# Shaping a nanobody against a Methanothrix DUF4352 protein

The target, a DUF4352 domain-containing protein from Methanothrix: MCTGDGISKKKIGYSEPAPGKIYLLIPVTVENQGYEEFPLSPYQFKLTVDKVKYDSAALSYTMSQAGLVPLESVELQDGGKISGYISFEVPASTTDYELSYDTWAWEDYDVKLRKC

The starting nanobody: QVQLQESGGGLVQPGGSLRLSCAASGRTSSIKVWSWFRQAPGKEREFVATANASSDRTFYADSVQGRFTVSRDNAKNTVYLQMNSLKPEDTAVYYCAISESRYNFANPNYWGQGTQVTVSS

Folding the sequences together gives this model.
Amino acid sequence: MCTGDGISKKKIGYSEPAPGKIYLLIPVTVENQGYEEFPLSPYQFKLTVDKVKYDSAALSYTMSQAGLVPLESVELQDGGKISGYISFEVPASTTDYELSYDTWAWEDYDVKLRKC
Amino acid sequence: QVQLQESGGGLVQPGGSLRLSCAASGRTSSIKVWSWFRQAPGKEREFVATANASSDRTFYADSVQGRFTVSRDNAKNTVYLQMNSLKPEDTAVYYCAISESRYNFANPNYWGQGTQVTVSS
């Protein structure tokens, strides 16, 4: 998996984050190299900000309606590749963050994250 | 085909607890993964927790980690969600779901009808 620079937003469509928060949109590209099937789940992305882990925000439909491409929940065949945004609701003061993909439910997968 | 029936929802004060149950019937031998999702008013459905049907492996959204516990009873074809330290933000319809592949917990094959949980001060 590789990531691009995050994009901060104060709202997406009609959806606004809680007071003191922003939406952070991270573009992600996922490629399955060697697994027969890889079940890509946006729910397994975590964002660490100041030692606090955040779940991805449930904004896929909202992003689509606003003309953004959400990272889809799909099964990737070997050699399959997909891109999209993962959204997070984080403190408005956020400047540094680290994206991770939690594979605890799927110990059989080796997931590597890097900058594109 | 698998049918799912949730129960145990209700109204509770902040800090309270509820235990949700989901009983499966039909072709239950095909169940590989149990999942809980929730949908708050005006929001999209989101992941809560998952339990593997054949091992003790579980996975939680960080928003519920340490407060919610998923468990299963394979003899009864039932999954449970113990919800402790409930917050107003946990107010939602909670859905039980199952996957017939351990790779598909994000795309469940069958869904329950949902049970309402309301946390109100």

The site combines the target's aromatic Tyr43, Trp104 and Trp106 with Pro39, polar Gln44 and Ser73, and acidic Glu75, Asp102 and Glu107. The nanobody meets it with its CDR2 and CDR3 loops, while its framework rests against target Tyr43 and residues 58–62.

Every structure and outcome here is a prediction, with no experimental measurement behind it. Numbering is sequential along each chain, not by an antibody scheme, and residues belong to the binder unless assigned to the target.

## Round 1

Is Val33→Arg with Arg102→Phe a downgrade from the starting design? Yes, a predicted downgrade. Val33 in CDR1 and Arg102 in CDR3 only graze target Trp106. The variant has no reliable pose, so contacts cannot explain the loss.

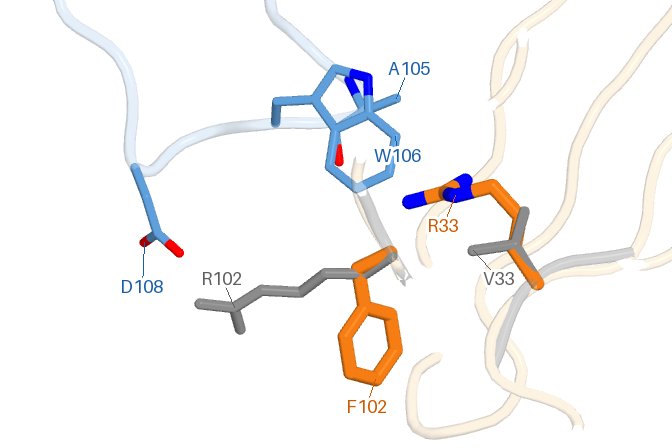
Val33→Arg and Arg102→Phe laid onto the earlier pose, with old side chains gray, new ones orange, and target Ala105, Trp106 and Asp108 blue. Here and below, any dashes link polar atoms that lie close in one sampled model; the text counts only contacts that most of the models share.

## Round 2

Is Ser101→Asn with Asn104→Asp a favourable change? No, it is predicted to be unfavourable. In CDR3, Ser101 has no steady partner, while Asn104 lies against target Glu75. The variant's placement is uncertain, but aspartate may repel that glutamate.

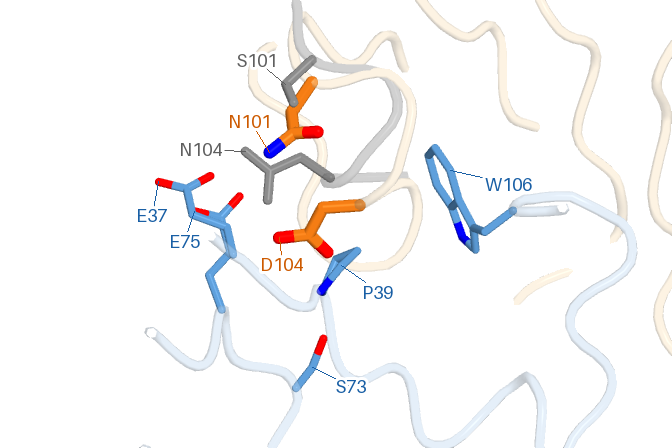
Ser101→Asn and Asn104→Asp laid onto the earlier pose, with target Pro39, Ser73 and Glu75.

## Round 3

Is Asn107→Glu expected to keep, gain or lose binding? It is likely to lose binding. Asn107 in CDR3 hydrogen-bonds to the backbone and side chain of target Ser73. No dependable pose emerges for glutamate, whose charge may be unwelcome near target Glu75.

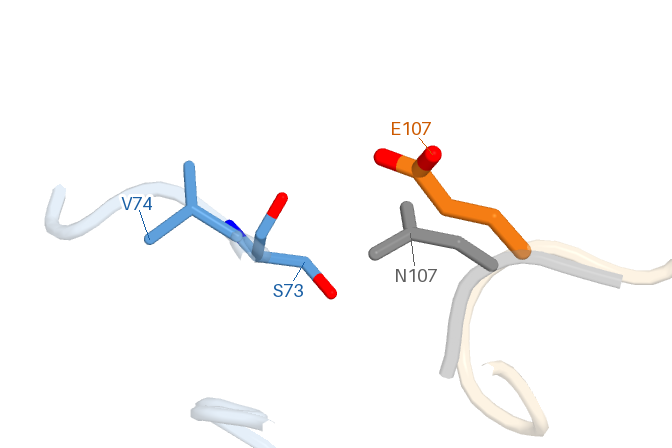
Asn107→Glu with target Ser73 and Val74.

## Round 4

Does Asn107→Arg improve recognition of the target? Yes, predicted recognition improves. Arginine gives up the hydrogen bonds and simply rests against target Ser73. Its positive charge may suit this acidic neighbourhood, although no salt bridge appears. Arg107 is carried forward.

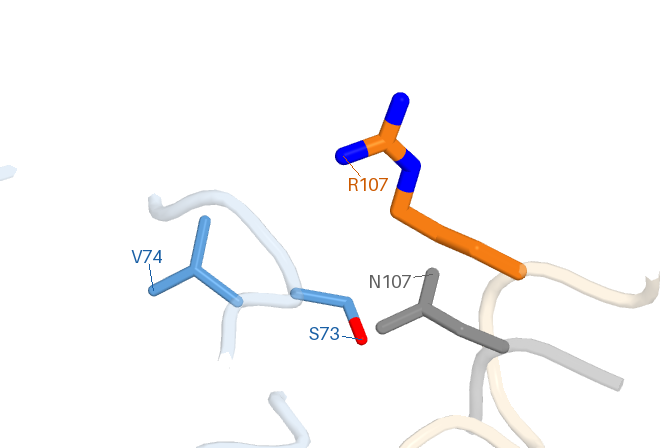
Asn107→Arg with target Ser73 and Val74.

## Round 5

What is the effect of Arg57→Lys, Tyr103→Phe and Ala106→Pro on predicted binding? Strongly negative. Beforehand, Arg57 in CDR2 hydrogen-bonds to the backbone of target Ala105, Tyr103 meets target Pro39 and Tyr109, and Ala106 meets target Tyr43. Rigid proline could distort CDR3, but the new pose is unresolved and no substitution is isolated.

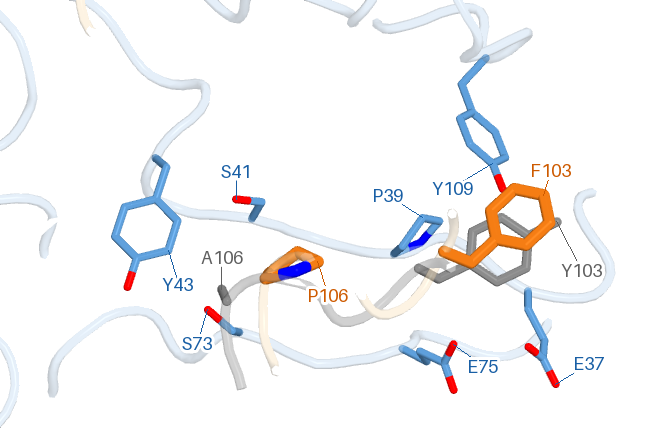
Tyr103→Phe and Ala106→Pro with target Pro39, Tyr43 and Tyr109.

## Round 6

Does Thr58→Ala with Asn104→Gln compromise binding? Yes, predicted binding is severely compromised. In the best design so far, Thr58 in CDR2 brushes target Trp104 and Ala105, and Asn104 brushes target Ser73 and Glu75. These faint contacts do not explain the drop, and the variant cannot be placed reliably.

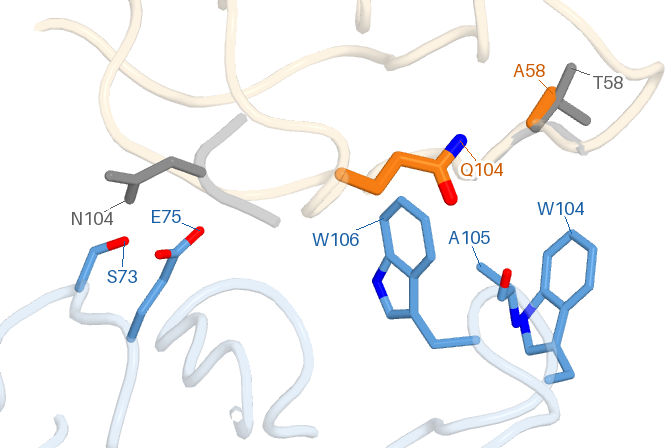
Thr58→Ala and Asn104→Gln laid onto the earlier pose, with target Ser73, Glu75 and Trp104.

## Round 7

Should Tyr103→Phe with Asn104→Asp count as a downgrade? Yes, a large predicted downgrade. The pair removes a hydroxyl from the ring lying on target Pro39 and puts an acid near target Glu75. Charge repulsion is plausible, though there is no trustworthy pose to show it.

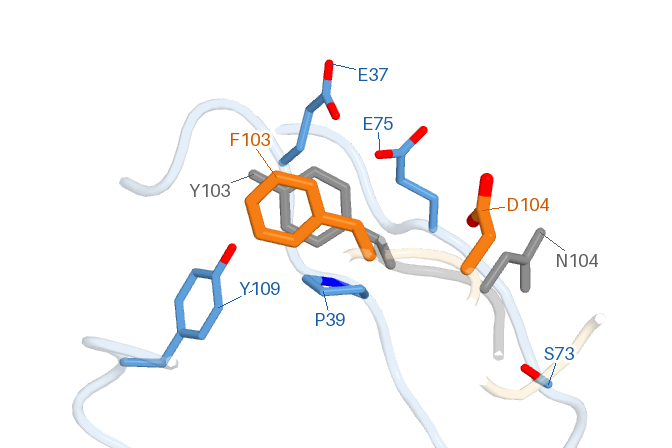
Tyr103→Phe and Asn104→Asp with target Pro39, Glu75 and Tyr109.

## Round 8

Are Ser101→Arg, Tyr103→His and Arg107→Gln favourable together? No, the prediction is unfavourable. They replace a serine now hydrogen-bonded to target Glu75, shrink the ring against target Pro39, and remove the positive charge beside target Ser73. Any of these could matter, and the new arrangement is unclear.

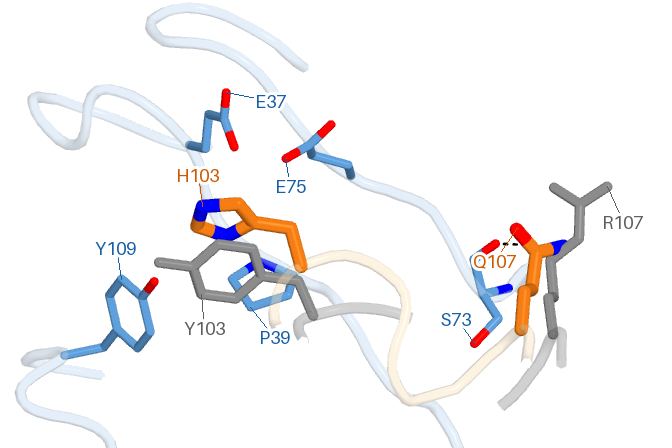
Tyr103→His and Arg107→Gln with target Pro39, Ser73 and Tyr109.

## Round 9

Should we expect Ala106→Ser with Arg107→Asp to keep, gain or lose binding? A loss is expected. A hydroxyl replaces a hydrogen on the methyl touching target Tyr43, and the charge beside target Ser73 reverses. The pose is doubtful, but the result fits round 3, where an acid at 107 also fares poorly.

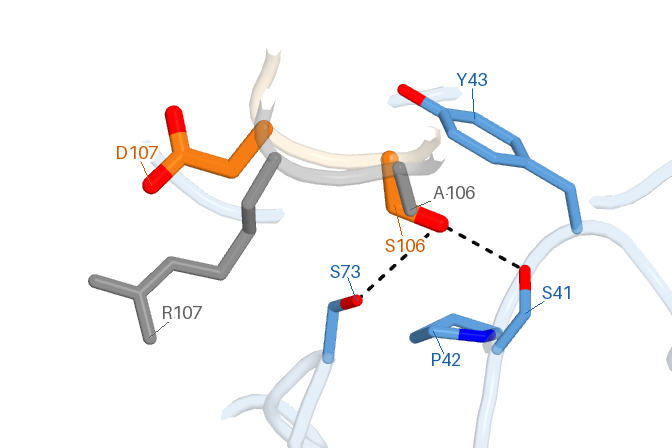
Ala106→Ser and Arg107→Asp with target Tyr43 and Ser73.

## Round 10

Does Asn104→Gln with Ala106→Gly improve recognition? Yes, predicted recognition improves greatly. Where asparagine hardly reaches the target, the longer glutamine hydrogen-bonds to target Glu75 and to the backbones of target Leu40 and Val74. Position 106 trades its contact with target Tyr43 for a backbone hydrogen bond to target Ser73. Tyr103 also gains contact with target Trp106, and Phe105 with target Tyr43.

The same glutamine fares badly in round 6, alongside Ala58 and Ala106. Glycine's flexibility may let the loop settle so that glutamine can reach, though neither substitution is tested alone. Both are carried forward.

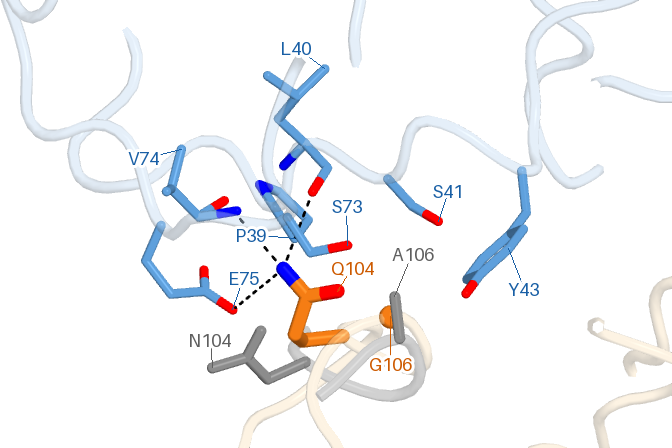
Asn104→Gln and Ala106→Gly with target Leu40, Tyr43, Ser73, Val74 and Glu75.

## Round 11

What effect do Arg57→Lys, Thr58→Ala and Tyr103→Phe have on modelled binding? A strongly negative one. Position 57 lets go of target Ala105 and Trp106, while 58 remains disengaged. Phe103 keeps target Pro39 but exchanges target Trp104, Trp106 and Glu107 for Tyr109. Gln104 loses its bonds to the target backbone and Gly106 its bond to target Ser73, suggesting that CDR3 shifts.

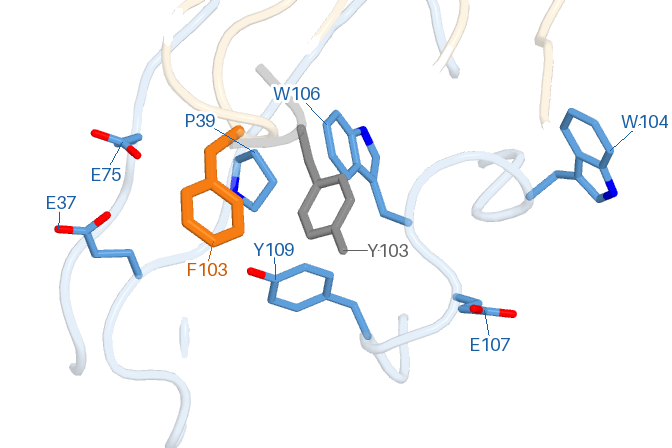
Tyr103→Phe with target Pro39, Trp104, Trp106 and Tyr109.

## Round 12

Does Asn52→Ser with Gln104→Asp compromise binding? Yes, heavily, according to the prediction. Asn52 in CDR2 has no steady contact to lose, whereas Gln104 bonds to target Leu40, Val74 and Glu75. Suspicion falls on aspartate, but this pair yields no convincing pose and cannot settle the matter.

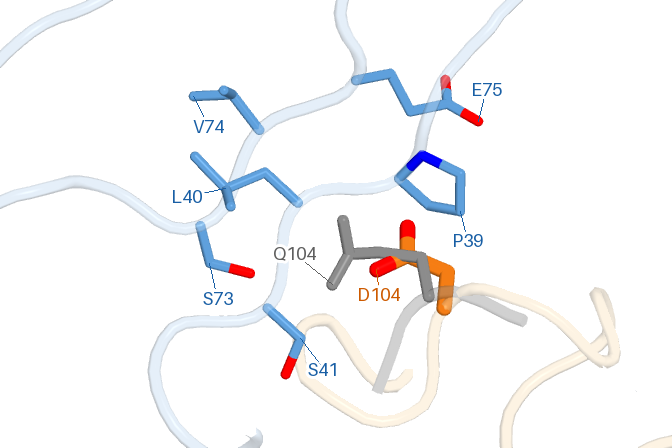
Gln104→Asp with target Leu40, Val74 and Glu75.

## Round 13

Is Gln104→Asp alone a downgrade from the best design so far? Yes, a steep predicted downgrade. Glutamine's hydrogen bonds vanish and aspartate merely skims target Pro39, which a new contact between Arg107 and target Val74 does not offset. Aspartate probably suffers from being shorter, lacking an amide hydrogen-bond donor, and sharing the charge of target Glu75.

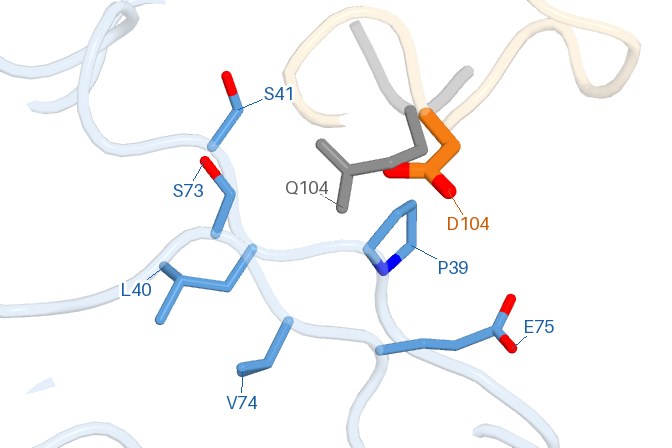
Gln104→Asp with target Pro39, Leu40, Val74 and Glu75.

## Round 14

Is Arg57→Lys with Phe105→Leu favourable? No, it is predicted to be highly unfavourable. Lysine stays against target Ala105 and Trp106 but lacks arginine's hydrogen bond to the latter's backbone. In CDR3, Phe105 touches target Tyr43, Gln44 and Trp104, and leucine keeps only the last. Gln104 also loses its bonds to the target backbone, so the ring may help position the loop.

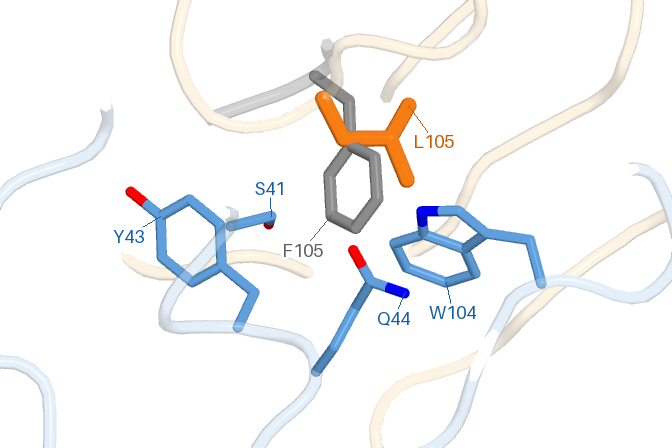
Phe105→Leu with target Tyr43, Gln44 and Trp104.

## Round 15

Is Thr58→Ser with Phe105→Trp expected to keep, gain or lose binding? It is expected to lose a great deal. Position 58 has no steady partner either way. Tryptophan keeps target Tyr43 and Gln44 and adds target Ser41 and Trp106, but leaves target Trp104. Its bulk may displace its neighbours, since Tyr103 parts from target Trp106 and Gln104 from the target backbone.

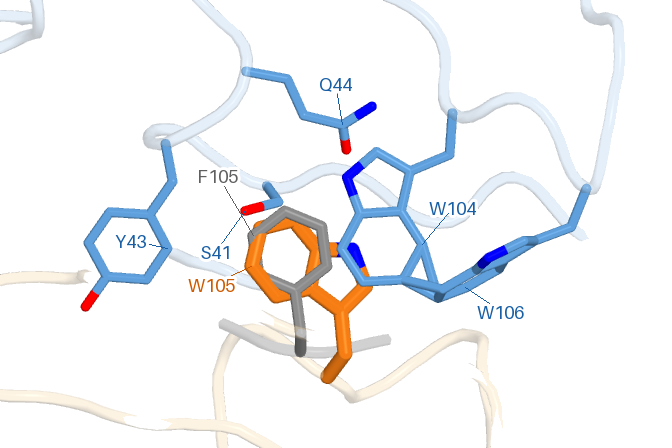
Phe105→Trp with target Ser41, Tyr43, Gln44, Trp104 and Trp106.

## Round 16

Do Arg57→Lys, Phe59→Tyr and Arg102→Pro improve recognition? Yes, computed recognition improves. In CDR2, Tyr59 retains phenylalanine's contacts with target Gln44, Asp102 and Trp104 and adds a hydrogen bond to that aspartate. Lys57 leaves target Trp106, lies against target Trp104 and Ala105, and forms a salt bridge with target Glu107. Pro102, like the arginine before it, only grazes target Pro39.

Both new polar contacts suit an acidic surface, but Lys57 also appears in three losing variants, so the credit belongs to the combination. All three substitutions are carried forward.

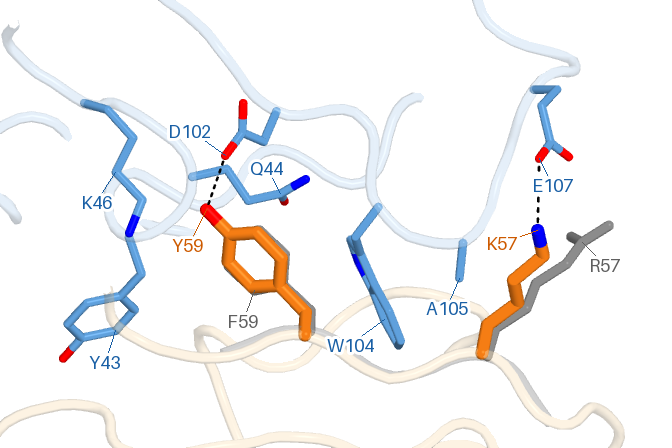
Phe59→Tyr and Arg57→Lys with target Gln44, Asp102, Trp104 and Glu107.

## Round 17

What is the effect of Ala51→Tyr with Tyr103→Met on predicted binding? Sharply negative. Ala51 in CDR2 lightly touches target Trp104, while the larger tyrosine finds no steady contact. Met103 keeps target Pro39 but swaps target Ala105 and Trp106 for Glu107. Asn52 picks up target Trp106 and Gly106 loses its bond to target Ser73, suggesting a wider rearrangement.

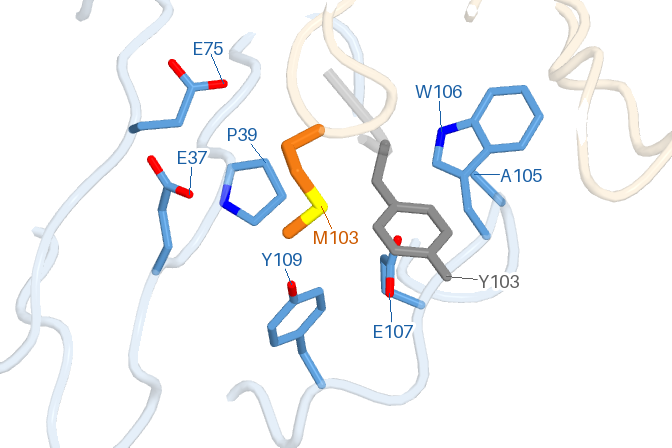
Tyr103→Met with target Pro39, Ala105, Trp106 and Glu107.

## Round 18

Does Tyr103→Ile compromise binding? Yes, modelled binding is compromised. Tyrosine spans target Pro39, Ala105 and Trp106, whereas isoleucine holds only the proline. A short, branched side chain apparently cannot bridge these two parts of the site.

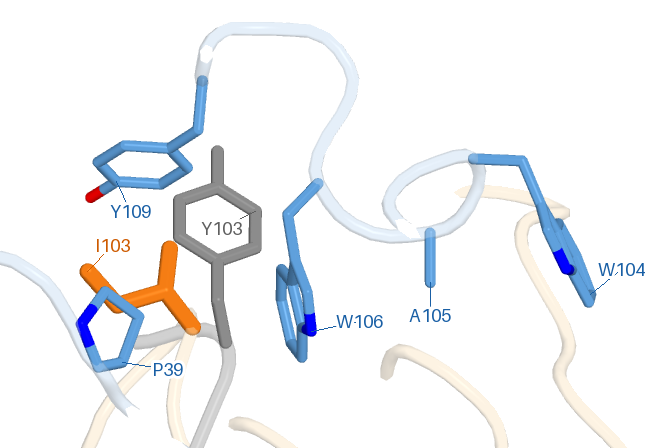
Tyr103→Ile with target Pro39, Ala105 and Trp106.

## Round 19

Is Tyr59→Gln with Arg107→Asp a downgrade? Yes, a major predicted downgrade. It removes the ring against target Gln44, Asp102 and Trp104, and reverses the charge beside target Ser73 and Val74. Either could be costly, but the variant's placement is too uncertain to tell.

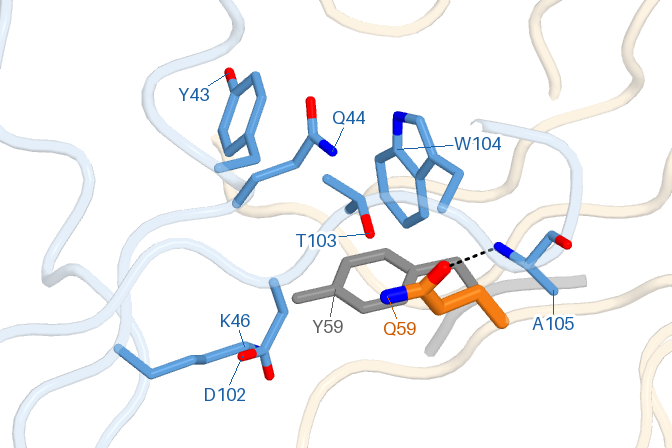
Tyr59→Gln with target Gln44, Asp102 and Trp104.

## What this target wants

The best design overall comes from round 16 and is predicted to bind far better than the start. It carries Arg57→Lys, Phe59→Tyr, Arg102→Pro, Asn104→Gln, Ala106→Gly and Asn107→Arg.

Its sequence: QVQLQESGGGLVQPGGSLRLSCAASGRTSSIKVWSWFRQAPGKEREFVATANASSDKTYYADSVQGRFTVSRDNAKNTVYLQMNSLKPEDTAVYYCAISESPYQFGRPNYWGQGTQVTVSS

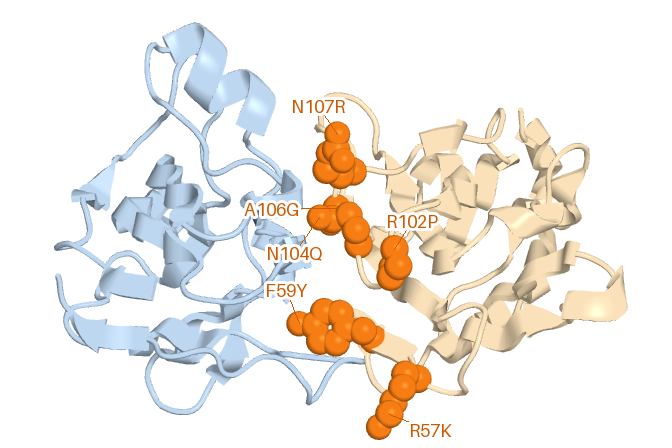
The final complex, with the target pale blue, the binder pale orange, and side chains that differ from the start as orange spheres.

In this confidently modelled interface, the unchanged framework supplies a base. Phe37 and Phe47 meet target Tyr43, Glu44 hydrogen-bonds to the backbone of target residues 60–62, and Asp62 forms a salt bridge with target Lys46.

In CDR3, the predictions favour tyrosine at 103 to span target Pro39 and Trp106, and glutamine's long, neutral amide at 104 paired with glycine at 106. They favour phenylalanine at 105 against target Tyr43 and Trp104, and arginine at 107 beside target Ser73. In CDR2, they favour Tyr59 and Lys57 facing target Asp102 and Glu107, as a set with Pro102.

They disfavour acids at 104 or 107, every tested replacement of Tyr103, and variants with a smaller or larger residue at 105, although much of that evidence comes from combined substitutions. New contacts appear to be a poor trade when they cost Gln104 its hydrogen bonds to the target backbone.